Interviewer: The target is a cyclase from Halobacteriales: MVTPETMVTIRLETHVDAPTERVFDLARSVDVRRTAAGSGVAPIAGAVAGLSEPGESTVWRVSLLGKRFELTTKVTAYSRPNHFRWTMTDGPMETFVHDHFFGFEDADDPEDGTVLRDVLTFETPLGPVGRVFDRAAEQRFTSILEERNAFVKRVAESDEWTQYVAE

The starting design is an 80-residue minibinder: MKGLTPKELRRLSKEIKADMEKDIREMREDLKWFWKNYKRYKKKGDKKNAQFFLDAYIESKKEYKNYVKAYKKFVKKYLG

Where do they meet?

Designer: Binder helix 1 runs from the target's helical R131 and R135 across a sheet bearing R11, R117 and F101 to F104. Helix 2 meets target P4, E5 and the area around N82. Both the structures and the effects on binding are a model's predictions, presumably reasonable but not measured. Each round is compared with the template, the best design so far.

Interviewer: The first round puts F34P in binder helix 1 and F53M in helix 2. What happens?

Designer: The variant is predicted to bind much more weakly. In the template, F34 rests against target F101 and F53 against target N82, but the variant cannot be placed reliably. Proline may disrupt the helix, though the two mutations aren't separated.

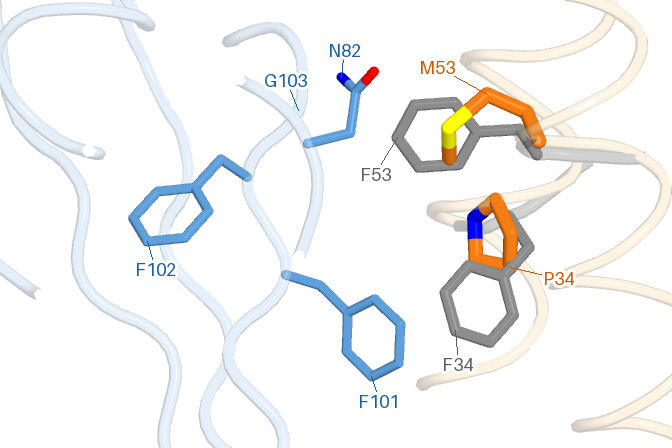
F34P and F53M laid onto the template's pose near target N82 and F101 to G103, with old side chains gray, new ones orange and target residues blue. Only one of the repeated predictions is pictured each time, with dashes for its possible hydrogen bonds; a bond that most other predictions lack is treated as absent in the text.

Interviewer: What about D23E in helix 1 with F74N in helix 2?

Designer: Predicted binding is about the same. The longer E23 reaches target T9 and forms a salt bridge with target R11, both of which D23 only grazes. Binder M1 also gains target V129, while N74 gives up most of the phenylalanine's contact with target E5. Gains and losses may cancel, and the template stays.

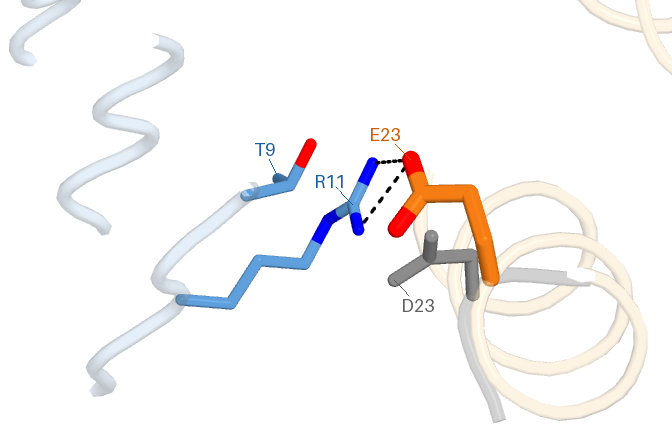
D23E beside target T9 and R11.

Interviewer: And E15S with F52M, again one in each helix?

Designer: They leave predicted binding essentially unchanged. S15 trades a salt bridge with target R131 for hydrogen bonds to R131 and R135. M52 loses target S79 but still covers N82, H83 and F101, suggesting that a flexible hydrophobic side chain can replace the ring. Neither is kept.

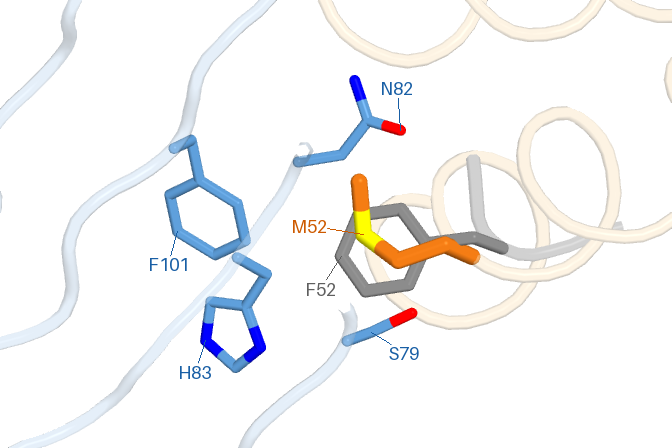
F52M with target S79, N82, H83 and F101.

Interviewer: What does D19I do in helix 1?

Designer: It is predicted to diminish binding sharply. D19 forms salt bridges with target R131 and R135, whereas isoleucine makes no lasting contact. As this mutation comes alone, I infer that those arginines favor an acidic partner here.

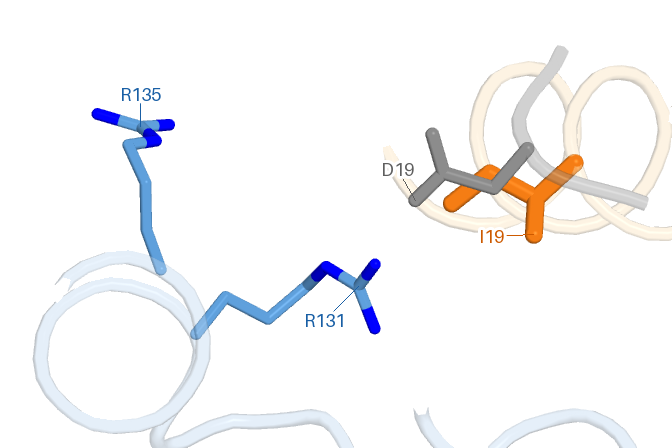
D19I near target R131 and R135.

Interviewer: And M27D, further along that helix?

Designer: That is a far poorer predicted binder. M27 only brushes target R11, and D27 gains a salt bridge to it, while binder R40 loses touch with target A107. Those contacts hardly explain so large a drop. Perhaps another acid crowds binder D23, E26 and D30, or aspartate destabilizes the helix.

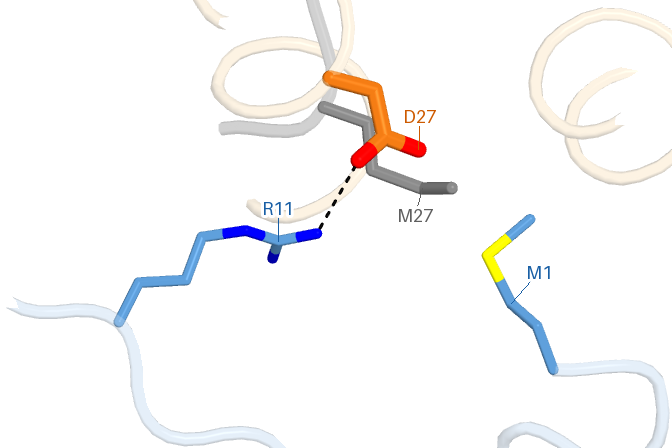
M27D with target M1 and R11.

Interviewer: Next come E15D and E29D, both in helix 1.

Designer: Together they are predicted to strengthen binding, and both enter the template. D15 largely lets go of target R131, losing the glutamate's salt bridge. D29 forms one with target R117, which E29 scarcely reaches, despite lying near the like-charged target E13. Binder D23 also pairs with target R11. The shorter acids may let the helix sit better against the sheet, but neither can take the credit alone.

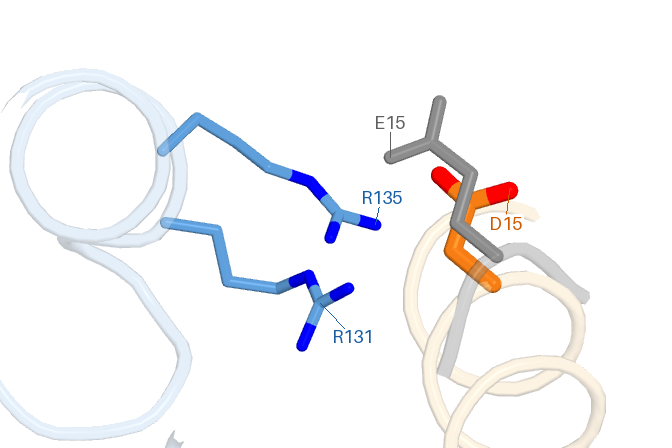
E15D beside target R131 and R135.

Interviewer: How do the neighboring mutations W33Q and F34L fare?

Designer: They are predicted to weaken binding severely. Template W33 spreads over target F101, F102, G103, V115 and R117 and hydrogen-bonds to the backbone of F104, with binder F34 also against F101. The variant has no dependable docked position. Smaller side chains probably cannot cover this broad patch, although the loss can't be divided between them.

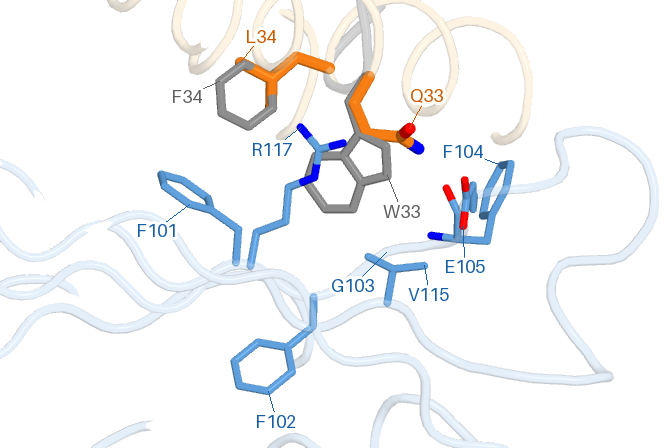
W33Q and F34L laid onto the template's pose, with target F101 to E105, V115 and R117.

Interviewer: What about L12H in helix 1 with F53Y in helix 2?

Designer: This variant is predicted to bind far more weakly. Y53 keeps the contact with target N82 and adds a hydrogen bond to the backbone of target F102. But H12 loses leucine's hold on target P128 and R131, binder I16 leaves R131, and binder D19 loses its bridge to R135. That end of helix 1 seems to loosen, which points toward the more polar histidine without clearing the tyrosine.

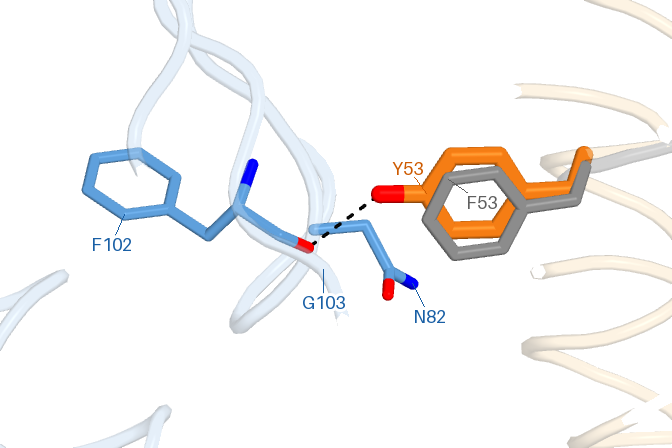
F53Y with target N82, F102 and G103.

Interviewer: And D30M, in the middle of helix 1?

Designer: It is predicted to boost binding and joins the template. D30 has salt bridges with target R11 and R117, while M30 instead lies against target F101 and R117. Binder R40 also gains a hydrogen bond to the backbone of target D109. Methionine plausibly extends the nonpolar patch beside binder W33, while neighboring acids still serve both arginines.

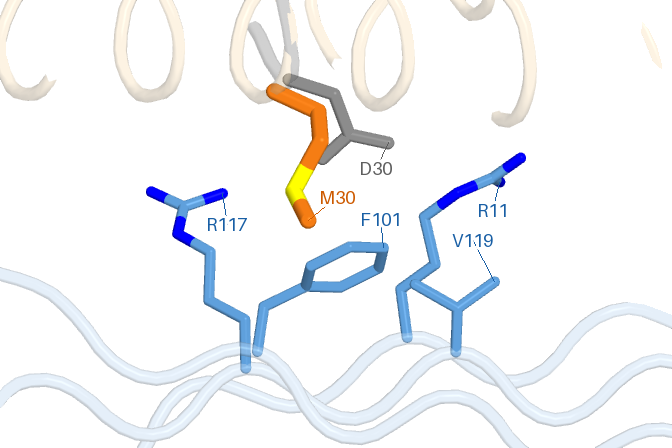
D30M among target R11, F101, R117 and V119.

Interviewer: What does K36R do, later in the same helix?

Designer: It makes no real difference to predicted binding. K36 has no consistent target partner, and R36 only brings its positive charge near target R117. With no favorable pairing added, the template keeps lysine.

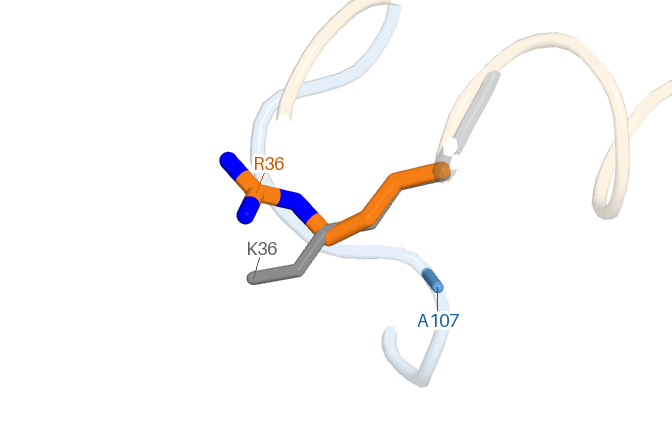
K36R near target A107.

Interviewer: What if K36R comes with K2E, in the binder's opening loop?

Designer: Predicted binding again holds level. Position 2 stays clear of the target with either charge. R36 now touches target D106 but remains close to R117, and binder L12 regains target P128. These look like peripheral adjustments, and neither mutation is adopted.

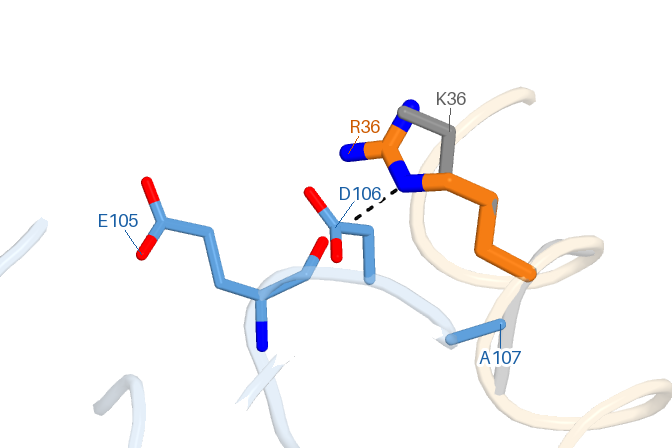
K36R with target E105, D106 and A107.

Interviewer: How about R40I, toward the end of helix 1?

Designer: The variant is predicted to bind about as tightly, so R40 stays. Arginine hydrogen-bonds to the backbone of target D106 and D109 and forms a salt bridge with D112. Isoleucine keeps only the contacts with target F104 and A107. The polar bonds may be worth little on a loop where water competes for them.

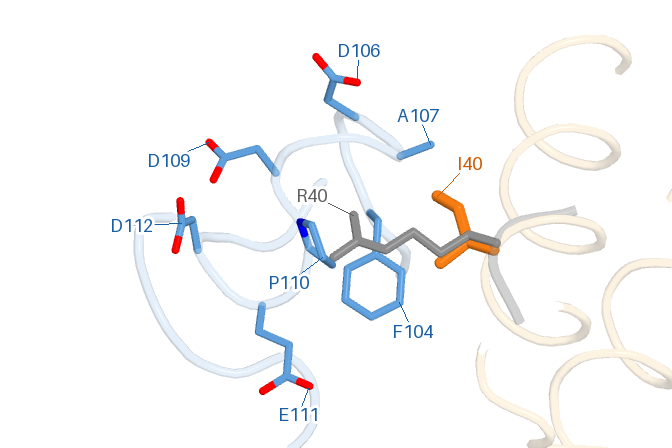
R40I with target F104, A107 and nearby loop residues, including D106, D109 and D112.

Interviewer: And Y41Q, next door?

Designer: There is no appreciable change in predicted binding, and it isn't kept. Y41 leans on target F104, while glutamine finds no stable partner, and binder R40 loses its bond to target D109. This edge of the interface appears to contribute little.

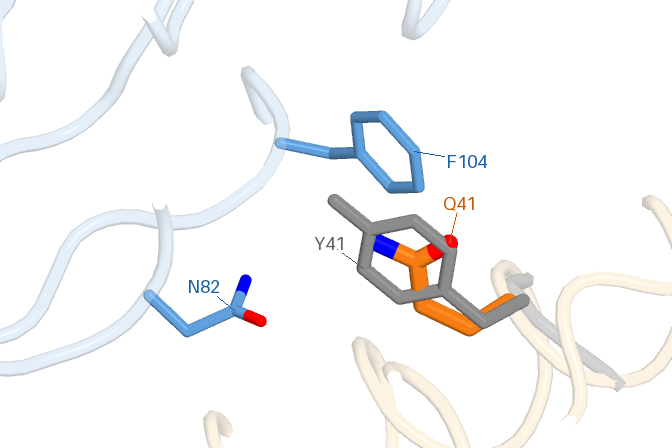
Y41Q near target N82 and F104.

Interviewer: What follows from D19W in helix 1 and F52S in helix 2?

Designer: The result is a poorer predicted binder. W19 rests on target R131 but cannot replace the salt bridges to R131 and R135, and binder L12 and I16 both lose R131. The small S52 only skims target S79 and N82, leaving H83 and F101. Either mutation could be responsible, though the drop fits the earlier sign that position 19 favors an acid.

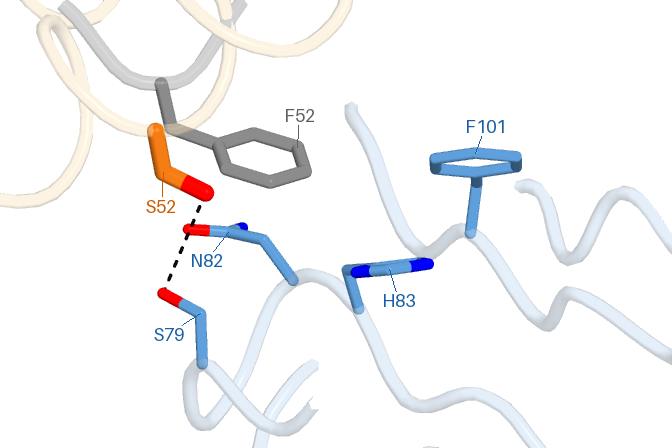
F52S with target S79, N82, H83 and F101.

Interviewer: What about E26R and D29Y, a helical turn apart?

Designer: They are predicted to diminish binding greatly. Template E26 pairs with target R11 and D29 with target R117, while the variant's placement is too uncertain to assign contacts. Both acids disappear and an arginine takes a position facing R11, so charge repulsion is a likely factor, though neither mutation is isolated.

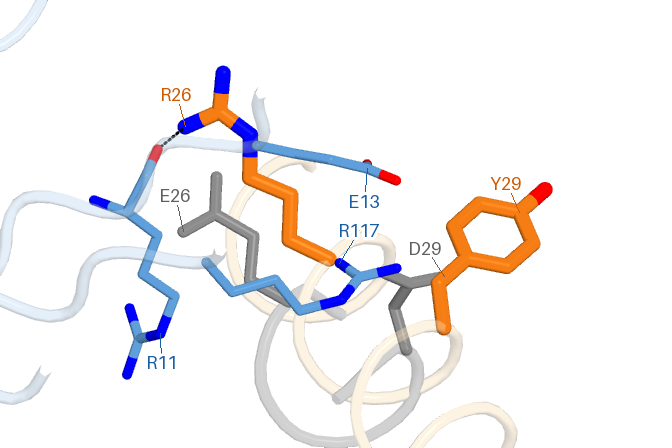
E26R and D29Y with target R11, E13 and R117.

Interviewer: And R40E with Y41R, near the end of helix 1?

Designer: Predicted binding is much as before, and the template stands. E40 retains only target A107, R41 takes over tyrosine's contact with target F104, and binder N49 comes against target N82. Tolerating reversed charge at 40 supports the idea that its polar bonds are dispensable, although R41 could compensate.

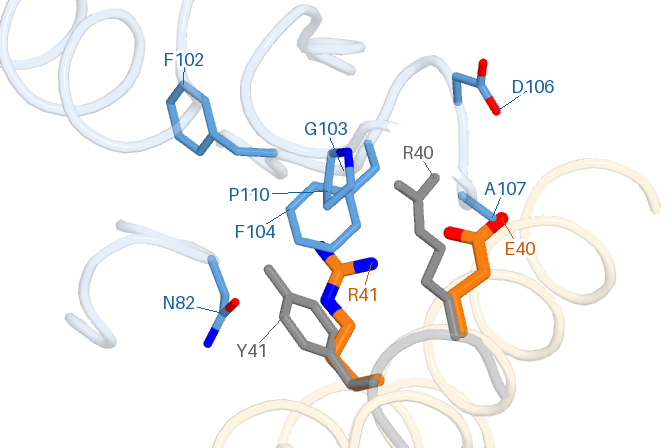
R40E and Y41R with target N82, F102 to F104, D106, A107 and P110.

Interviewer: How do M27Q and D29E fare, in the middle of that helix?

Designer: They neither strengthen nor weaken predicted binding noticeably, and aren't kept. Q27 grazes target R11 just as methionine does, so the earlier trouble there probably reflects aspartate itself. E29 loses the bridge to target R117 but also moves away from target E13. That cautions against crediting D29 alone for the earlier gain.

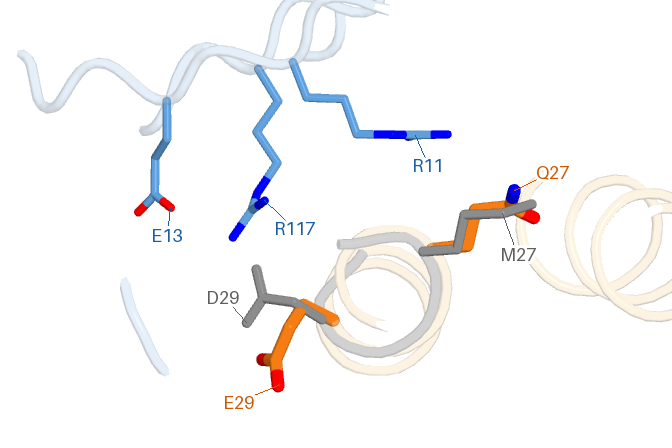
M27Q and D29E with target R11, E13 and R117.

Interviewer: Which design comes out best overall?

Designer: The one carrying E15D, E29D and D30M. It is predicted to bind much more tightly than the starting design, with a confidently modelled interface.

Its sequence is: MKGLTPKELRRLSKDIKADMEKDIREMRDMLKWFWKNYKRYKKKGDKKNAQFFLDAYIESKKEYKNYVKAYKKFVKKYLG

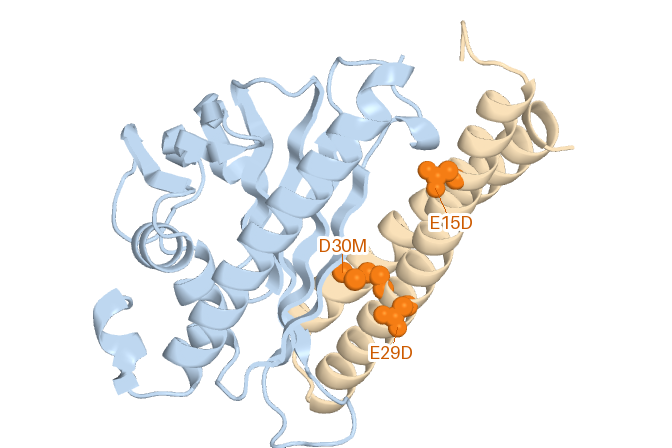
The final complex, with the target pale blue, the binder pale orange and side chains that differ from the start as orange spheres.

Interviewer: So what does this target want from a binder?

Designer: The predictions favor a hydrophobic core flanked by well-placed acids. Binder M30, W33 and F34 cover the sheet around target F101, with methionine preferred over aspartate at 30. Position 52 seems to suit a sizable hydrophobic side chain, and F53 sits against target N82. The clearest need for an acid is at binder 19, facing target R131 and R135, with nonpolar L12 and I16 nearby. Binder D23 and E26 pair with target R11, and D29 with R117, though that last bridge looks optional. Binder positions 2, 15, 36, 40 and 41 appear tolerant.

The predictions argue against hydrophobic replacements at 19 and aspartate at 27. On evidence from paired mutations, they also disfavor proline at 34, shrinking the aromatic pair at 33 and 34, histidine at 12, and removing the acids at 26 and 29 together. Above all, they favor fitting each side chain to its surroundings over simply adding salt bridges.